Interviewer: An isoleucine stands out from a helix on our target, a PatA-like N-terminal domain-containing protein from Sphaerobacter.

The target sequence is: MDVRGSLSDFSVVDILQLFQISAKTGSLEVRDGQHTYVLYFDRGHISGAGASHWNLIAELRRIEWLAPEVREQLDLLKKDESNVGLSLIARALVTPAVWDQFVERQVETLIYPLFDLTQGEFIATVAVIPQVAPLRLDLVPQQVILNAARWQEELRRAEYAGAGPESVWQRAGTPGTGAGDDVILTLLTRPRSIDDLAAAAGLSVLATIERIRRLSREGWIEPVLPIHTPGTGAN

The starting minibinder, 75 residues long, is: MSRRERKLRLAESLTPFFAWVYELLDRRIERAANGEENEEEEEASGGFTGTLADLRARRREVMRYERRILRRVLS

Here is the predicted structure of the unmutated complex.
């Protein structure tokens, strides 16, 4: 049984509420014209996610502070590994806390952007058996709706303050006043955007923004201003 | 396809979905009202659990959701 349509008629919020209130197992496919996103449901909870432009192992490889032993194990994982997170935690290669932080970033990539879509096509499919998802999750849809709204507001505030995901940062020429032991400083071997730093650190974008604001207040880092932006002549 | 035709197709796909949800939920409510509550319903139905009061509250919630969605879709 499928429910199909346009996001202009039946929003992602509506679809998440549909799965939650009906306690159904199945999937939601969303096409925004560039990419295909898939959410998986198990008895009304979001049980997984993926997208056409996204790969779990590739995202893990972006974390630059992982020990060489962890990186080698990522090379050994097969495409058919059913639960990468559980495997890494069981082998004591990452802690549950590190895995949870990494997952928060993946949710920002795979789920929260869907709530901004006012156009696009969807297919919601009811199934008997839960599908194996590329990223395994257990999220309450109503909580995700609330968290996405909070994420959007915090992101907007950061962008207004010049600390949005696209903003670029570098080490200041002089030492700061704090402890200076944040992993973000070690990753700033060159000017990098907040989004790039988040991926390299294995952190959510919001968590990275918070660290960037603190490091800037302490004088460790400074923003890199656009050199070729038409500043005041555009209307 | 026109906007009206697209909306009608969406409403037509939602109608049997809600009918199926009501059928399962009403069976759970009937069993709970007859004192056959909870022991085997969770296994058989795969989703609806709780007391008779919980099940009746869920039934009202589904009805409110359906009315809100169909009103908006068909407007």
């Amino acid at each position: 049984m499928d429910v199909r349509g346009s996001l202009s008629d039946f929003s992602v919020v509506d679809i998440l509420q549909l799965f939650q209130i009906s306690a159904k197992t199945g999937s939601l496919e969303v096409r925004d014209g560039q990419h295909t996103y898939v959410l998986y449901f198990d008895r009304g909870h979001i049980s997984g996610a993926g997208a056409s432009h996204w790969n779990l192992i590739a995202e893990l490889r972006r974390i630059e502070w992982l020990a060489p032993e962890v990186r080698e194990q990522l090379d050994l994982l097969k495409k058919d590994e059913s639960n990468v997170g559980l495997s890494l935690i069981a082998r004591a290669l990452v802690t549950p806390a590190v895995w949870d932080q990494f997952v928060e970033r993946q949710v920002e990539t795979l789920i929260y952007p869907l709530f901004d879509l006012t156009q696009g096509e969807f297919i919601a499919t009811v199934a008997v058996i839960p599908q194996v998802a590329p990223l395994r999750l257990d999220l309450v849809p109503q909580q995700v709706i609330l968290n996405a709204a909070r994420w959007q507001e915090e992101l907007r505030r950061a962008e207004y303050a010049g600390a949005g995901p696209e903003s670029v940062w570098q080490r200041a020429g002089t030492p700061g006043t704090g402890a200076g032991d944040d992993v973000i400083l070690t990753l700033l071997t060159r000017p990098r955007s907040i989004d790039d730093l988040a991926a390299a650190a294995g952190l959510s974008v919001l968590a990275t923004i918070e660290r960037i604001r603190r490091l800037s207040r302490e004088g460790w880092i400074e923003p890199v201003l656009p050199i070729h932006t038409p500043g005041t002549g555009a209307n | 396809m026109s906007r009206r035709e697209r909306k009608l197709r969406l409403a037509e796909s939602l109608t049997p979905f809600f009918a199926w949800v009501y059928e399962l939920l009403d069976r759970r409510i009937e069993r709970a009202a007859n004192g056959e509550e909870n022991e085997e319903e969770e296994e058989a139905s795969g989703g609806f659990t709780g007391t008779l009061a919980d099940l009746r509250a869920r039934r009202r919630e589904v009805m409110r959701y359906e009315r809100r969605i169909l009103r908006r879709v068909l407007s």

How do they meet?

Designer: That isoleucine, I21, faces the binder's second helix, while the first helix lies across target V3, F10, L18 and S22. All structures and outcomes here are computed predictions, and real binding may differ.

Interviewer: What happens with Y65H in the binder's second helix?

Designer: Y65 rests against target Q17, L18 and I21 and hydrogen bonds to the backbone of D14 and L18. The substitution is expected to reduce affinity. Histidine retains only Q17 and I21, probably because its smaller, more polar ring covers this patch poorly.

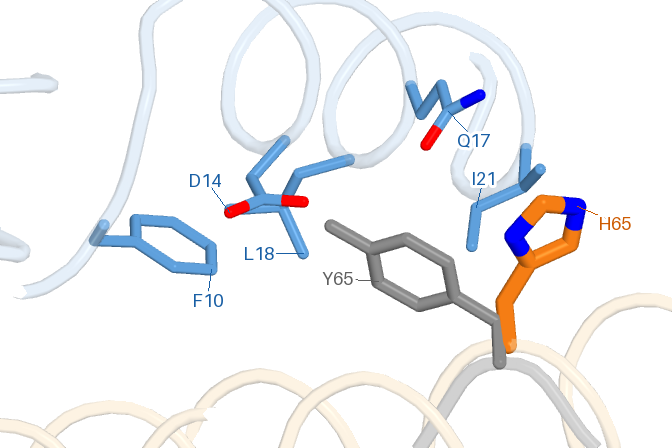
Y65H near target F10, D14, Q17, L18 and I21, with the old side chain gray, the new one orange and target residues blue. In every panel, a dashed line is a polar contact in that particular model; the discussion ignores those that don't recur across predictions.

Interviewer: What about F17K/L24S/F48L?

Designer: In the first helix, F17 nestles among target M1, L18, S22, K24 and V126, and L24 grazes K24. Binder loop residue F48 meets target S22. The predicted loss is large, and the mutant cannot be placed reliably. A charge in F17's mostly nonpolar surroundings is a plausible cause, though the substitutions cannot be separated.

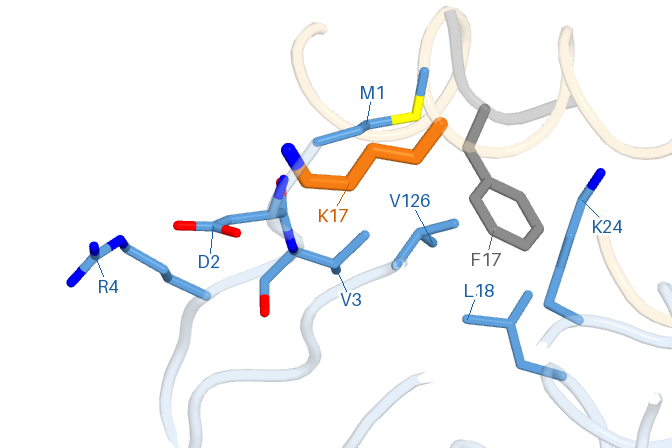
F17K, overlaid on the earlier design's pose, with target M1, D2, V3, R4, L18, K24 and V126.

Interviewer: And K7Y/S13V/W20Q, along the first helix?

Designer: The original residues touch target D9, V3 and K24, respectively. Predicted affinity is about unchanged. Each replacement keeps its partner, with Q20 now forming a hydrogen bond. Binder R58 gains packing against target I21 while binder L14 loses V3 and F10, so the changes may offset each other.

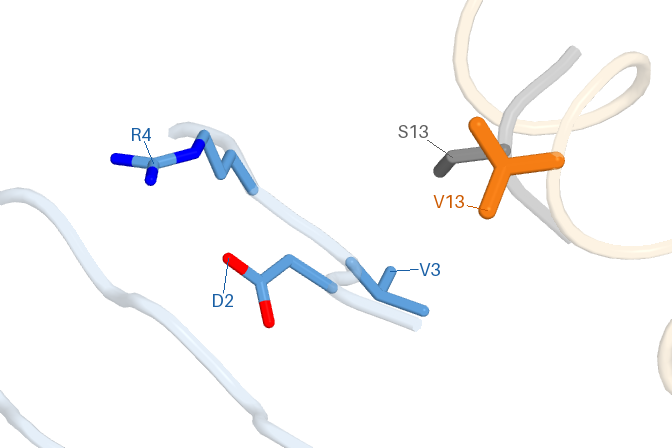
S13V beside target D2, V3 and R4.

Interviewer: How does K7E/Y65R/R72W fare?

Designer: Binder K7 touches target D9, Y65 covers the target helix, and R72 forms a salt bridge with target D14. Together these substitutions are expected to reduce affinity sharply. No dependable pose emerges, but acid beside acid, charge on a nonpolar patch and a missing salt bridge could each contribute.

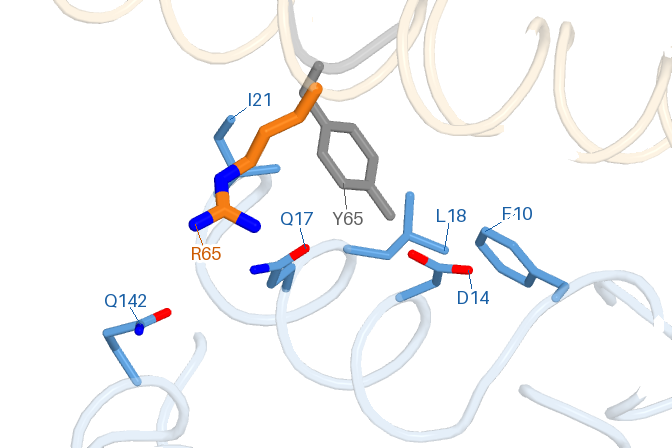
Y65R, overlaid on the earlier design's pose, with target F10, D14, Q17, L18, I21 and Q142.

Interviewer: What does F48I do alone?

Designer: F48 reaches from the binder's loop to target S22. Replacing it brings a predicted loss. Isoleucine contacts target A23 instead, suggesting that a shorter, branched side chain cannot cover S22 as the flat ring does.

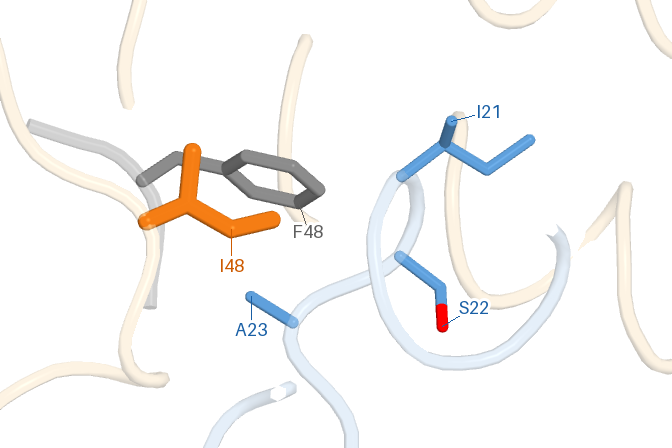
F48I beside target I21, S22 and A23.

Interviewer: And V62W, in the second helix?

Designer: V62 sits against target I21. Tryptophan gives a large predicted loss, leaving no trustworthy pose. The likely difficulty is bulk, since a double ring may not fit where valine lets the helices approach closely.

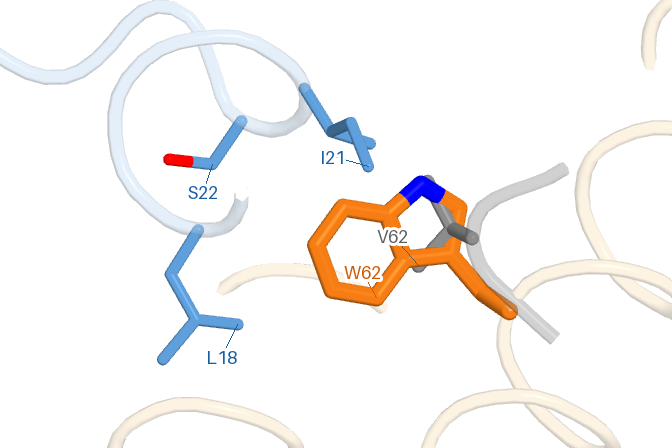
V62W with target L18, I21 and S22.

Interviewer: What about V21A, in the first?

Designer: Binder V21 leans on target S22. Alanine is expected to reduce affinity, so the starting sequence remains the working design. The S22 contact survives, but losing two methyl groups may make it less snug.

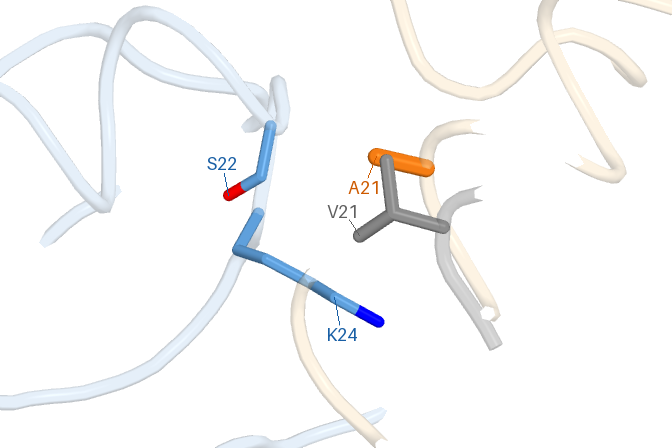
V21A near target S22 and K24.

Interviewer: What comes of L24Q?

Designer: Binder L24 only brushes target K24. This substitution is expected to enhance affinity, and the mutant becomes the working design. Glutamine hydrogen bonds to K24, although binder L14 loses touch with target L18. An amide probably suits the lysine's charged tip better than leucine, whose side chain cannot accept a hydrogen bond.

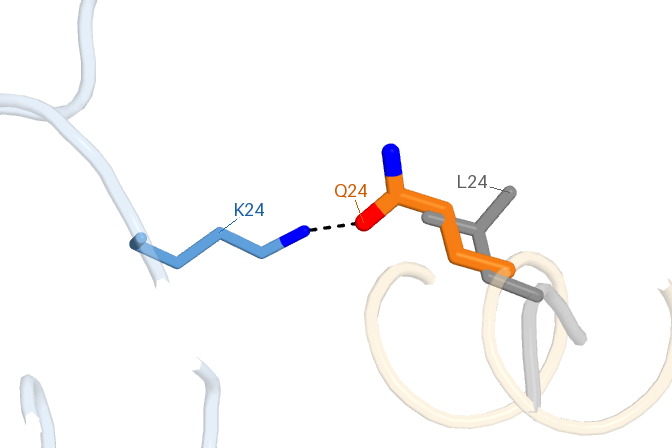
L24Q beside target K24.

Interviewer: With that in place, what does S13A do?

Designer: Binder S13 lies against target V3. Predicted affinity hardly moves, and serine stays. Alanine makes only glancing contact with V3, which suggests that this interaction contributes little.

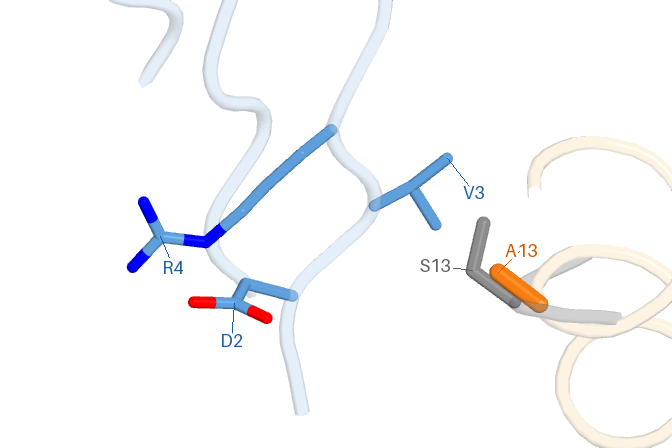
S13A near target D2, V3 and R4.

Interviewer: How about R31A/N34R/Y65F?

Designer: R31 and N34, in the first helix, have no lasting target contact. Y65 covers target Q17, L18 and I21, and in the working design hydrogen bonds to D14's backbone. The prediction is essentially neutral, so the mutant is set aside. A31 and R34 remain off the interface, while F65 keeps the packing without the hydrogen bond, perhaps because the ring is enough.

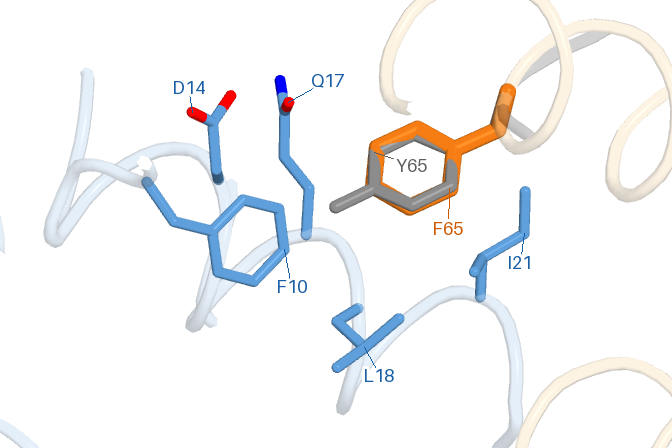
Y65F from R31A/N34R/Y65F, with target F10, D14, Q17, L18 and I21.

Interviewer: And Y65F by itself?

Designer: Tyrosine starts with those same contacts. No appreciable change in affinity is expected, and the working design stands. Phenylalanine again covers target Q17, L18 and I21, while binder L14 regains L18 and binder S13 loses V3. The hydroxyl appears dispensable, so histidine's earlier predicted loss more likely reflects ring size or polarity.

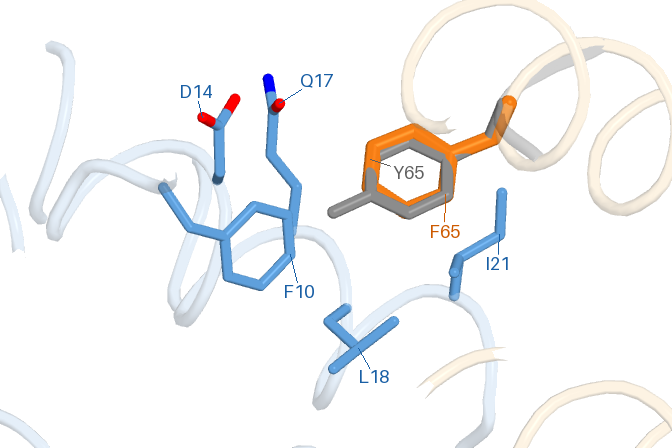
Y65F alone, with target F10, D14, Q17, L18 and I21.

Interviewer: What happens with W20M/L55V/Y65F?

Designer: Binder W20 now touches target M1, K24 and V126, L55 in the second helix has no regular partner, and Y65 sits as before. The result is a predicted gain, and all three substitutions join the working design. M20 and F65 preserve the packing, and V55 stays off the interface, so the contacts do not explain it. Flexible methionine might fit more comfortably, but no single substitution can take credit, and Y65F alone is neutral.

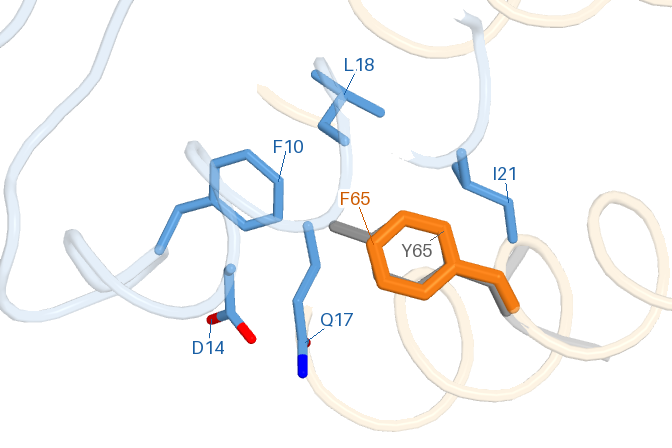
Y65F from W20M/L55V/Y65F, with target F10, D14, Q17, L18 and I21.

Interviewer: What is the effect of E30A?

Designer: E30, in the binder's first helix, makes no sustained contact with the target. Predicted affinity stays level, and glutamate is retained. Alanine finds no partner either, which probably explains the indifference.

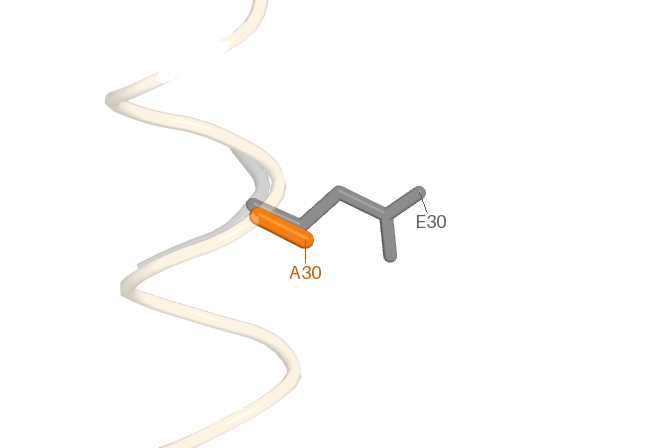
E30A, with no target residue close enough to be drawn.

Interviewer: And R72K?

Designer: R72, near the end of the second helix, pairs with target D14. Neither gain nor loss is predicted, so arginine stays. Lysine preserves the salt bridge, and binder R68 picks up a hydrogen bond to target Q17. Either positive side chain seems to serve.

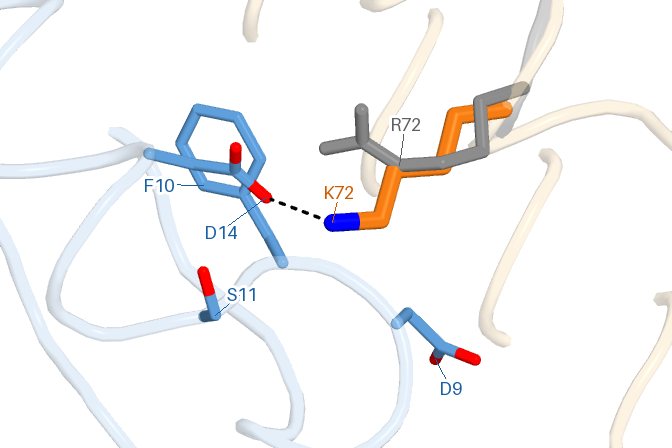
R72K near target D9, F10, S11 and D14.

Interviewer: How does L10E/F18N/S45L turn out?

Designer: In the first helix, L10 contacts target D9 and F10, and F18 meets target L18. S45, in the binder's loop, has no consistent partner. This mutant is expected to reduce affinity greatly, and its placement is uncertain. Making two hydrophobic contact residues polar, including an acid beside D9, is a likely cause, though the individual effects are unknown.

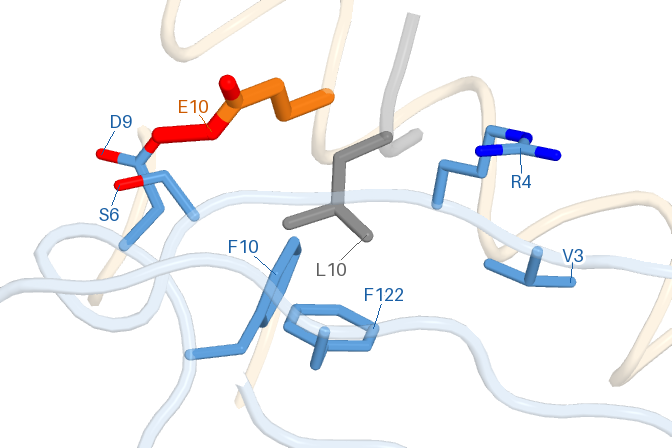
L10E, overlaid on the earlier design's pose, with target V3, R4, S6, D9, F10 and F122.

Interviewer: What about L14T/G47N/R68K?

Designer: L14, in the first helix, touches target V3 and F10. Loop residue G47 has no stable contact, and R68 in the second helix skims target Q17. A loss in affinity is predicted. T14 keeps only V3, and neither N47 nor K68 engages the target steadily. Shorter, polar threonine may leave F10 poorly covered, but the other substitutions could matter too.

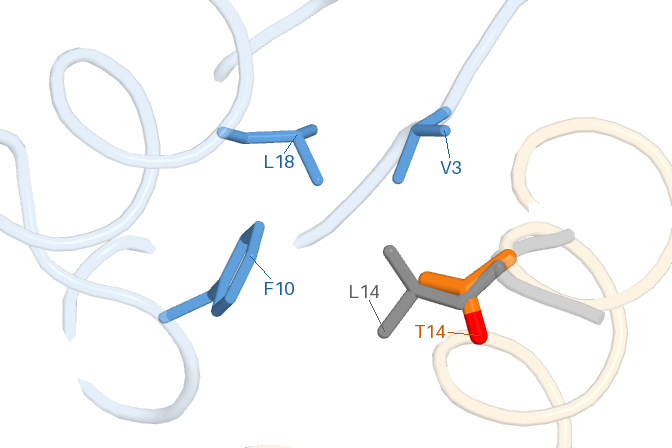
L14T beside target V3, F10 and L18.

Interviewer: Which design comes out best overall?

Designer: The one carrying W20M/L24Q/L55V/Y65F, with a large predicted gain over the start and a confidently modelled interface.

Its sequence is: MSRRERKLRLAESLTPFFAMVYEQLDRRIERAANGEENEEEEEASGGFTGTLADVRARRREVMRFERRILRRVLS

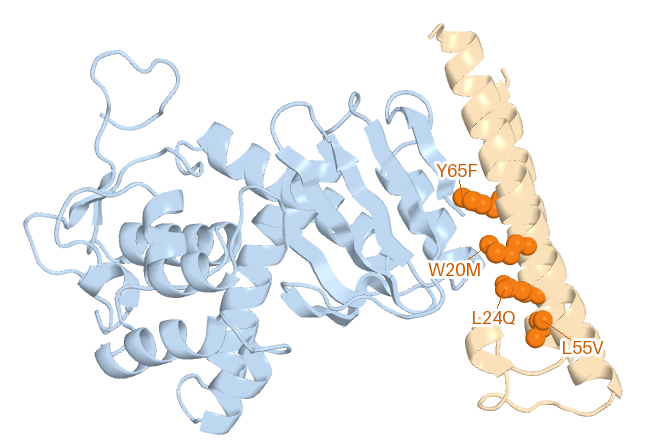
The final complex, with the target pale blue, the binder pale orange and the side chains of W20M/L24Q/L55V/Y65F as orange spheres.

Interviewer: So what does this target want from a binder?

Designer: The predictions favor a hydrophobic face, with binder L10, L14, F17 and F18 covering the patch around target V3, F10 and L18, although that evidence comes from combined substitutions. Against the target helix, they favor phenylalanine or tyrosine at binder position 65, valine at 62 beside I21, and valine at 21 with phenylalanine at 48 beside S22.

At the edges, they favor glutamine at binder position 24 to hydrogen bond with target K24, and accept arginine or lysine at 72 opposite target D14. Methionine fits at 20, and position 13 is fairly tolerant. They argue against adding bulk at 62, trimming 21, exchanging the ring at 48 for isoleucine, placing histidine at 65, or bringing charged and polar side chains into the hydrophobic face.